# A nanobody on a SCAN box domain: reading an interface through its side chains

The target is a SCAN box domain-containing protein from the mussel *Mytilus coruscus*. SCAN domains are best known as helical modules through which proteins pair with one another. The binder is a nanobody, a single antibody domain that reaches its target mainly through three loops, CDR1, CDR2 and CDR3. Both chains are numbered sequentially from their first residue.

Target sequence: MDMPKWMSELVEKGGSVTECLTLWNEIQATEREERAAARDLKRVEMEREICMRELEIKEKEIAAQQALGVAAPVTSKDQKYSKLPKFIEGQDLDVFLKSFEKLATLHKWAKSEWPVRIVPLLSGKALEAYSRLSDADGGNYDKIKDAILKRYELTAEAYWEKISVCYSGKRRVI

Starting nanobody: QVQLVESGGGLVQAGGSLRLSCAASGSISGIILMGWYRQAPGKQRELVAAILSAGIIFYADSVKGRFTLSRDNAKNTVYLQMNSLKPEDTAVYYCNVLKDIDYWGQGTQVTVSS

Computed backbone of the complex, before any changes:
Amino acid sequence: MDMPKWMSELVEKGGSVTECLTLWNEIQATEREERAAARDLKRVEMEREICMRELEIKEKEIAAQQALGVAAPVTSKDQKYSKLPKFIEGQDLDVFLKSFEKLATLHKWAKSEWPVRIVPLLSGKALEAYSRLSDADGGNYDKIKDAILKRYELTAEAYWEKISVCYSGKRRVI
Amino acid sequence: QVQLVESGGGLVQAGGSLRLSCAASGSISGIILMGWYRQAPGKQRELVAAILSAGIIFYADSVKGRFTLSRDNAKNTVYLQMNSLKPEDTAVYYCNVLKDIDYWGQGTQVTVSS
Repeated sequence: MDMPKWMSELVEKGGSVTECLTLWNEIQATEREERAAARDLKRVEMEREICMRELEIKEKEIAAQQALGVAAPVTSKDQKYSKLPKFIEGQDLDVFLKSFEKLATLHKWAKSEWPVRIVPLLSGKALEAYSRLSDADGGNYDKIKDAILKRYELTAEAYWEKISVCYSGKRRVI
Repeated sequence: QVQLVESGGGLVQAGGSLRLSCAASGSISGIILMGWYRQAPGKQRELVAAILSAGIIFYADSVKGRFTLSRDNAKNTVYLQMNSLKPEDTAVYYCNVLKDIDYWGQGTQVTVSS
């Protein structure tokens, strides 16, 4: 990747080549990381939307078949278009949980099976919340959901309290 | 880091059996899930069988009754006993361990000839 003109001029005027290259490399690495994170979030959001659209189409097909008295075919629960992507930080947690529950309901998974289906989709704070559950609670979807929501609620409450202190403290700081 | 050592793949005739094993080593405290995925050519990787630390076992519908997942907690090892194998089971089988992130084995080829 070409060095920017300002760096070339600084080096020509006697600036440290090593310091300029080090700074340039650090800036480039940070920009790559930010772009990669943004692409991942966009990709995951698009994949989730595609999955949910495919589920809506299938749901309409099942309803149409039932209205005509045709028995719905017994199909694989693991069809490609029904694969929900992994939850990553930055996504809306409520939307993810609702998407998973719709997926599970449409596939008619037994509720006892939901823990082993959702746990592979967790990461970050959601996975940490799961890991703190007892073995008994870790086998119960409602307990898993409550633990995840609680973890994110406490984060939101801590942020809200910081905002409230800032509003109260702005009169004193300024 | 978690290191995974897979074994047990190979070529087998339809109706035959294979036993896959996967041993986890390294920073193995706090493993949440261990299991197996598979990927056939031109298809997406799919979950075959998994066990949570809570002891709950999942099997894909396509393998229920034919495959058995078991775990040796002392060795942090899972085994996939694959019976009544069909040509449709032909795939690369990947061991998976979930702890803080997903860890993956290198994959072992399973080929079922008719």

The structures and the effects described here were all computed from modelled interfaces; none was measured in an experiment.

In the starting model, the nanobody lay mostly against helical parts of the target, between E113 and G139. Much of this surface is greasy, and the binder met it with greasy side chains. From CDR1, I32 packed against the target's L127, Y130 and S131, while L33 sat on P120. From CDR2, L52 covered P115, V116 and V119, and F58 lay over E113, V116 and R117. Nearby, A54 touched the target's D135 and I56 touched G139. From CDR3, L98 packed against V119 and L127.

The target also has a loop rich in lysine. There the binder's D102, in CDR3, formed a salt bridge with K86, and the backbone of framework residue R45 hydrogen-bonded to K83. Each design below was compared with the incumbent, the best design up to that point.

## 1. A54→G

The first change replaced a small CDR2 side chain with none at all, at a position facing the target's D135. It brought a predicted gain, and the new design became the incumbent.

A54 had packed against D135, whereas G54 made only slight contact with it. L52 also lost its packing on P115 and V116. Against these losses, the binder's D61 gained a salt bridge with the target's K77. That pairing of opposite charges may have paid for the lost packing, but the contacts alone do not settle the matter.

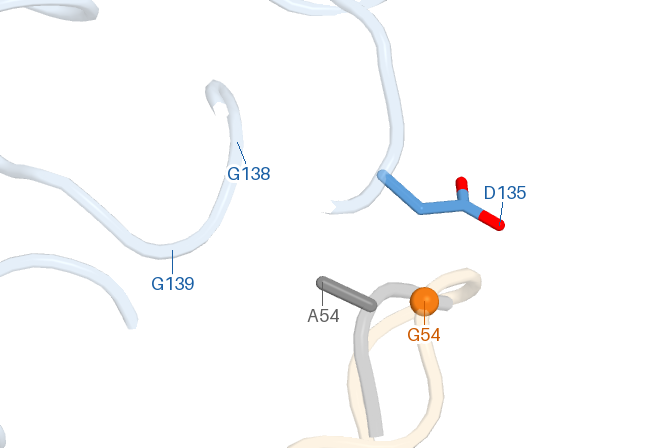
Close-up of A54→G, with the old side chain in gray, the new one in orange and the target's D135, G138 and G139 in blue. In every panel, a dashed line is a polar contact in that particular model; some don't hold up in repeat predictions, and the text doesn't count them.

## 2. L52→T and S53→V

Two neighboring CDR2 residues changed together: L52 became a smaller, more polar threonine, and S53 became a greasy valine. The modelled interaction got weaker, so the incumbent stayed.

In the incumbent, L52 packed on the target's V119 and S53 lightly touched D135. In the new design T52 packed on P120 instead, and V53 had no lasting contact with the target. The nanobody as a whole also settled differently. Threonine offers less greasy surface than leucine, which may have loosened the hold on this patch, but the two changes cannot be separated here.

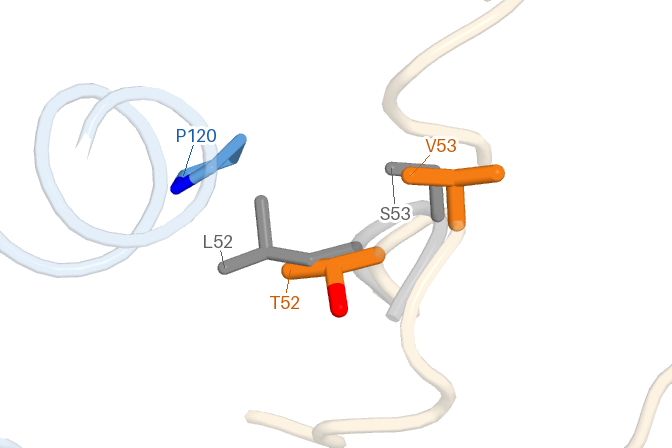
Close-up of L52→T and S53→V near the target's P120, with the old binder laid onto the new pose.

## 3. D102→G

This change removed the acidic side chain in CDR3 that paired with the target's K86. It is predicted to diminish binding severely, and the incumbent was kept.

D102 had held a salt bridge with K86. With glycine there, the model no longer gave a placement of the nanobody that could be trusted, so there are no new contacts to interpret. Glycine carries no charge to answer the lysine, and the loss of that attraction is the likeliest reason.

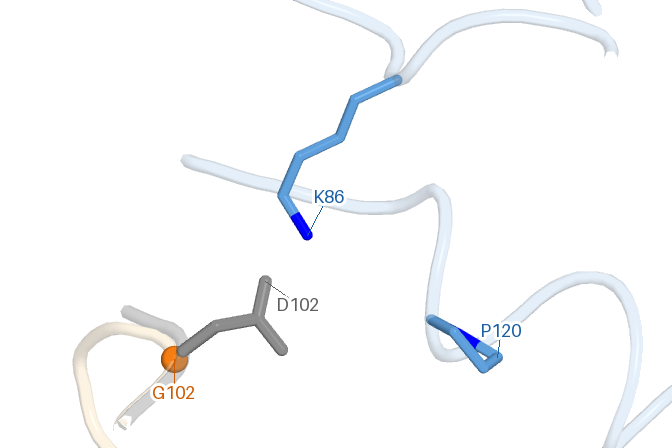
Close-up of D102→G near the target's K86 and P120, with the variant laid onto the earlier design's pose.

## 4. A50→I

Here a small CDR2 side chain gave way to a much larger greasy one, close to the target's V116. The result was a predicted gain, and I50 was carried forward alongside G54.

A50 had only brushed V116. I50 packed on both V116 and P120, and L52 regained its packing on V116. Elsewhere, F58 no longer packed on E113, and the salt bridge between the binder's D61 and the target's K77 disappeared. The added greasy surface probably outweighed these losses, since V116 and P120 are themselves nonpolar.

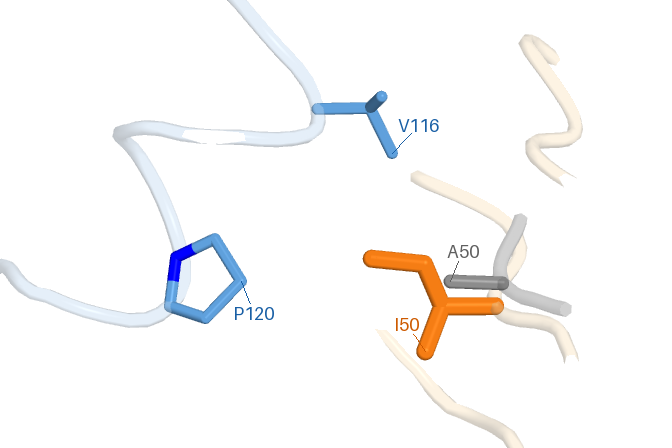
Close-up of A50→I beside the target's V116 and P120.

## 5. I50→Y and D102→Q

The next design altered two loops at once: I50 in CDR2 became tyrosine, and D102 in CDR3 became glutamine. Together they caused a large predicted loss, and the incumbent held its place.

I50 had packed on V116 and P120, and D102 had paired with K86. In the new design neither position had a reliable placement. Glutamine is polar but uncharged, so it cannot form the salt bridge, and that fits the earlier failure of glycine at 102. Tyrosine, bulkier than isoleucine, may have done harm too, but nothing here tests it alone.

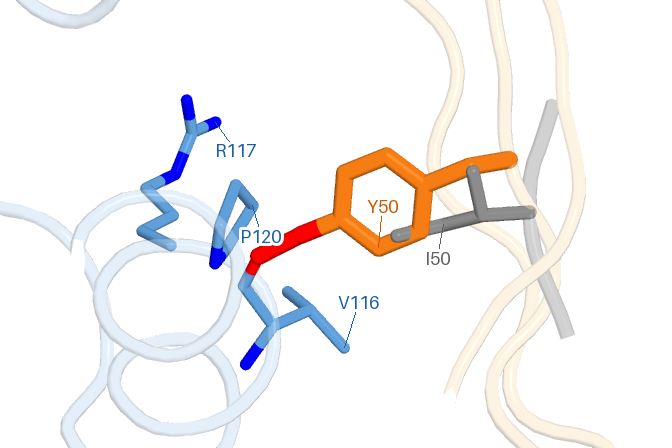
Close-up of the I50→Y change, made together with D102→Q, near the target's V116, R117 and P120.

## 6. I56→N

This change exchanged a greasy CDR2 side chain for a polar amide, near the target's G139. It is predicted to boost binding, and N56 joined the incumbent.

I56 had made only light contact with G139. N56 touched V116 and G139, again lightly, while L52 regained its packing on P115. A side chain so little buried gains little from being greasy, so a strongly polar one may be better suited to the spot. That is an inference, because the direct contacts hardly changed.

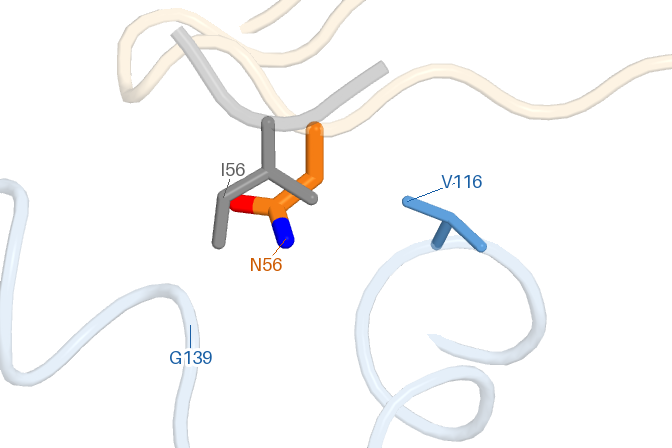
Close-up of I56→N beside the target's V116 and G139.

## 7. N56→T

The same position was then changed from asparagine to threonine, which is smaller and keeps a hydroxyl beside a methyl group. The modelled interaction became weaker, and N56 stayed in the incumbent.

T56 packed more firmly on the target's V116 than N56 had, yet L52 lost its packing on P115. More contact at one position therefore did not mean a better interface. The cost may have lain in the disturbed leucine next door, whose greasy contact with P115 had returned with N56.

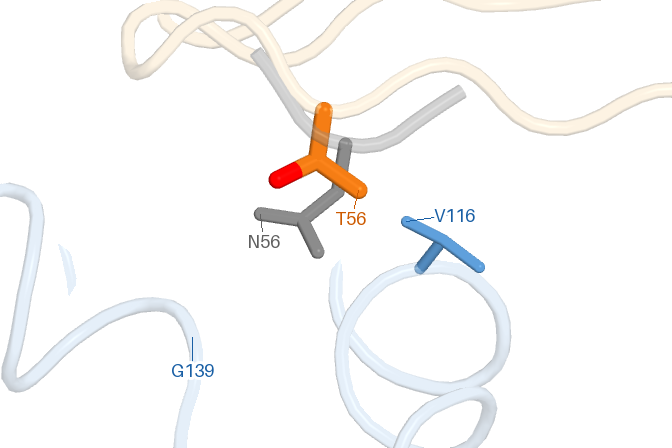
Close-up of N56→T beside the target's V116 and G139.

## 8. L98→F

In CDR3, a leucine facing the target's L127 became phenylalanine, which is also greasy but larger and aromatic. A steep predicted loss followed, and the incumbent was retained.

L98 had packed on L127. With F98 the model gave no dependable arrangement, so its contacts cannot be read. Both residues are nonpolar, which makes size or shape the more likely problem: the bulkier ring may not fit where leucine did.

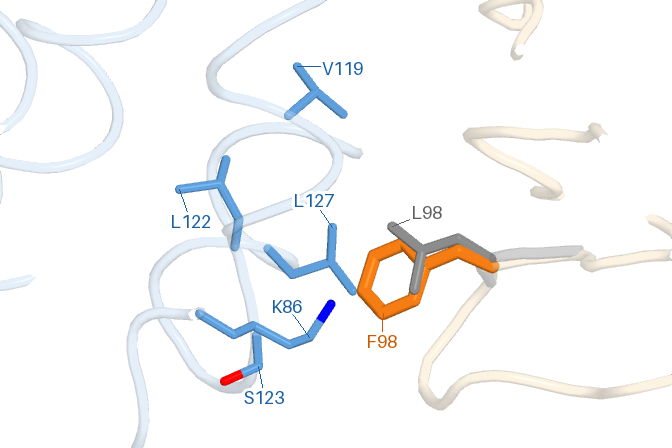
Close-up of L98→F among the target's K86, V119, L122, S123 and L127, with the variant laid onto the earlier design's pose.

## 9. I32→L

This CDR1 change swapped one greasy side chain for another of the same size but different branching. Predicted binding was essentially unchanged, and the incumbent remained as it was, with I32.

I32 packed on the target's L127, Y130 and S131, and L32 packed on the same residues. With size, greasiness and contacts all preserved, a neutral result is what one would expect.

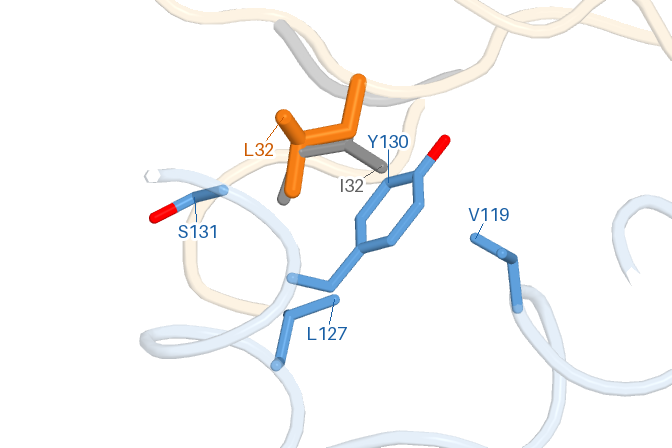
Close-up of I32→L beside the target's V119, L127, Y130 and S131.

## 10. G54→A

The first position to be altered was now returned to alanine, in a CDR2 that also carried I50 and N56. This made no real difference to the prediction, and G54 was kept.

G54 barely met the target's D135, while A54 packed on D135 and G138. The extra contact brought no clear benefit. The advantage glycine had shown earlier was therefore not a fixed property of the position. It may have depended on the salt bridge between D61 and K77, which the incumbent no longer had.

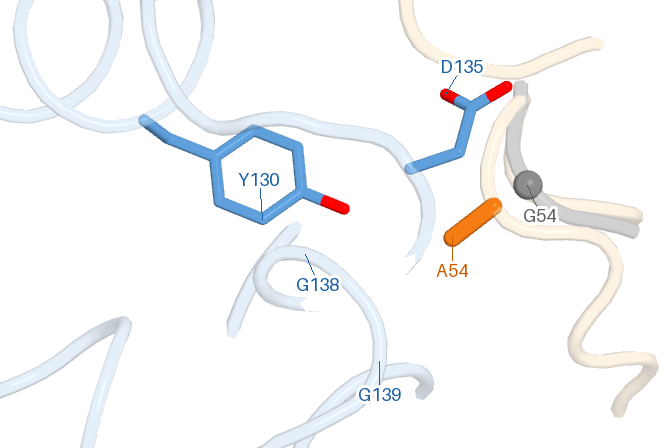
Close-up of G54→A near the target's Y130, D135, G138 and G139.

## 11. L52→I

At the center of CDR2's greasy contact, leucine became isoleucine, its equal in size and greasiness. The modelled interaction became far weaker, and L52 stayed.

L52 had packed on the target's P115, V116 and V119. I52 kept V116 and V119 but lost P115. Isoleucine branches closer to the backbone than leucine does, so its shape may reach this surface less well. Losing one neighbor seems a small cause for so large a drop, however, and the contacts may not tell the whole story.

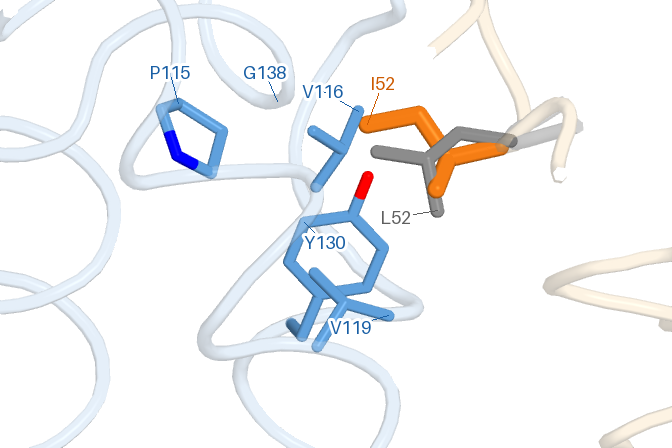
Close-up of L52→I among the target's P115, V116, V119, Y130 and G138.

## 12. G54→D

Position 54 was tried again, this time with an acidic side chain facing the target's own acid, D135. Predicted binding fell sharply, and the incumbent was unchanged.

G54 had lain lightly against D135. With D54, no trustworthy placement emerged. Two negative charges repel each other, which is the simplest explanation. It also agrees with uncharged glycine and alanine both being tolerated here.

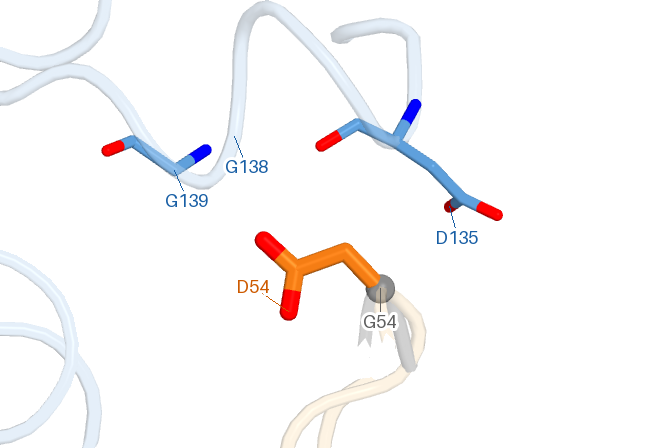
Close-up of G54→D near the target's D135, G138 and G139, with the variant laid onto the earlier design's pose.

## 13. I32→L and F58→G

This design paired the CDR1 swap already seen, I32→L, with the removal of a large aromatic side chain in CDR2, F58→G. It gave a predicted gain, and both changes passed into the incumbent.

L32 again packed on L127, Y130 and S131, just as I32 had. F58 had packed on V116 and R117, whereas G58 only grazed V116. In its absence the backbone of the binder's Y59 hydrogen-bonded to R117, and K64 formed a salt bridge with E113. These polar links may have more than replaced the ring. Since I32→L had been neutral by itself in the same incumbent, the gain probably came from F58→G, alone or in combination, though F58→G was not tested separately.

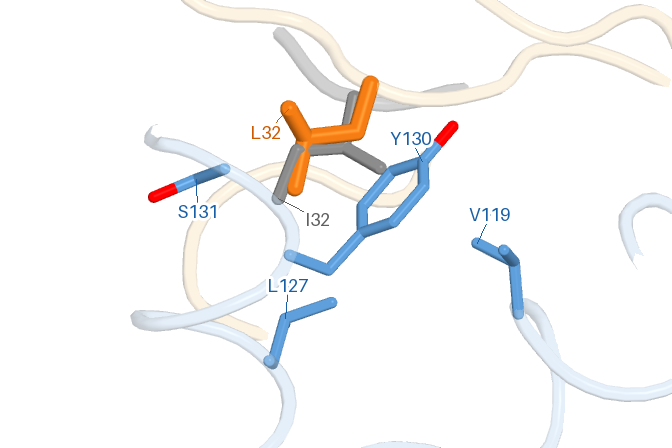
Close-up of the I32→L change, made together with F58→G, beside the target's V119, L127, Y130 and S131.

## 14. G58→W

Position 58 next went from no side chain to the largest one, tryptophan. This is predicted to diminish binding, so G58 was kept.

W58 looked well engaged: it hydrogen-bonded to the target's E113 and packed on E113, V116 and R117. But the hydrogen bond from Y59's backbone to R117 was lost, and so was the salt bridge between K64 and E113. K64 also moved away from R117, whose like charge it had been near. As with F58, a bulky ring here seems to come at the expense of its neighbors' polar links.

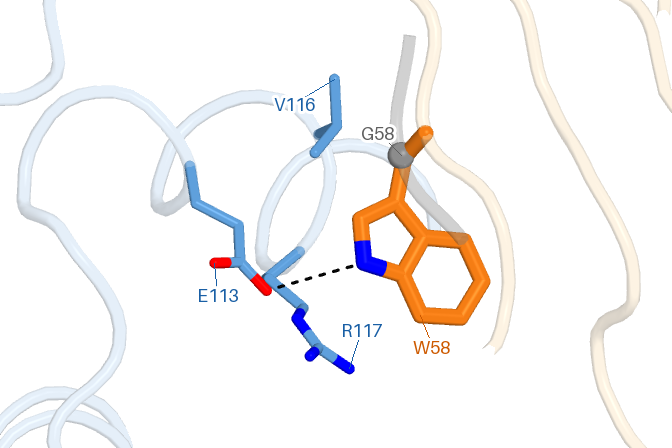
Close-up of G58→W beside the target's E113, V116 and R117.

## 15. L32→F and N56→S

The last design combined a larger, aromatic side chain in CDR1 with a small hydroxyl in CDR2. It suffered a large predicted loss, and the incumbent stood.

F32 still packed on L127, Y130 and S131, as L32 had. S56 touched V116 lightly but lost N56's slight contact with G139. These small differences do not explain so large a drop, and the two changes were not tested apart, so neither can be blamed.

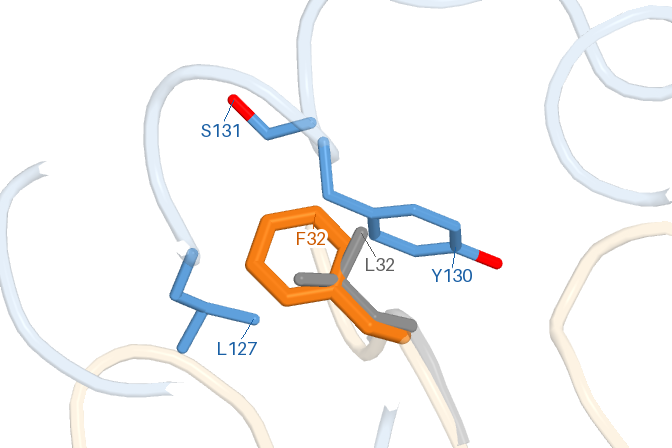
Close-up of the L32→F change, made together with N56→S, beside the target's L127, Y130 and S131.

## The best design

The incumbent left standing was the design from trial 13. It differs from the start by I32→L, A50→I, A54→G, I56→N and F58→G, and its overall predicted gain is large.

Best nanobody: QVQLVESGGGLVQAGGSLRLSCAASGSISGILLMGWYRQAPGKQRELVAIILSGGNIGYADSVKGRFTLSRDNAKNTVYLQMNSLKPEDTAVYYCNVLKDIDYWGQGTQVTVSS

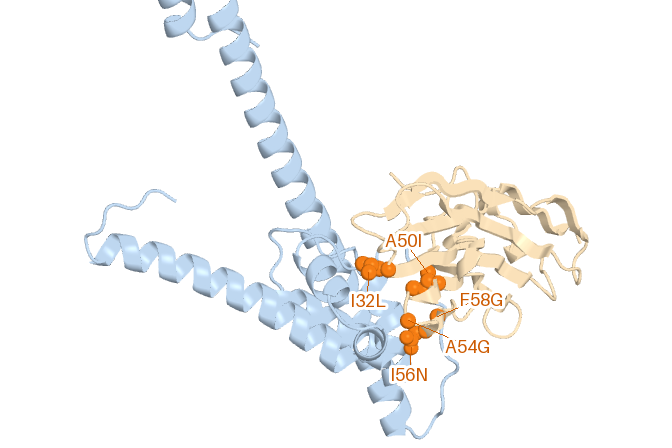
The whole complex, with the target in pale blue, the nanobody in pale orange and the side chains that differ from the start shown as orange spheres.

## What this target wants from a binder

The predictions favor a greasy center with well-placed charges around it. Position 52 calls for leucine: isoleucine did much worse, and threonine did worse in a paired change. Position 50 favors isoleucine over alanine, packed against the target's V116 and P120. Position 98 favors leucine over phenylalanine, against V119 and L127. At 32, leucine and isoleucine serve equally well beside L127, Y130 and S131, while phenylalanine remains doubtful, having been tried only with another change. L33, on P120, was never varied.

Charge matters most at 102, where an acid answers the target's K86. Glycine there was predicted to be very harmful, and glutamine failed in a paired change. Near the target's D135, position 54 should stay small and uncharged, and an added acid is best avoided.

At 56, asparagine is favored over isoleucine and threonine, with serine unresolved. At 58, glycine is favored over tryptophan, and probably over phenylalanine. It leaves Y59's backbone free to bond to R117 and K64 to pair with E113. The broader lesson is to judge a side chain by what it does to its neighbors as well as by what it touches: T56 and W58 both gained contacts of their own, yet both designs were predicted to bind less well.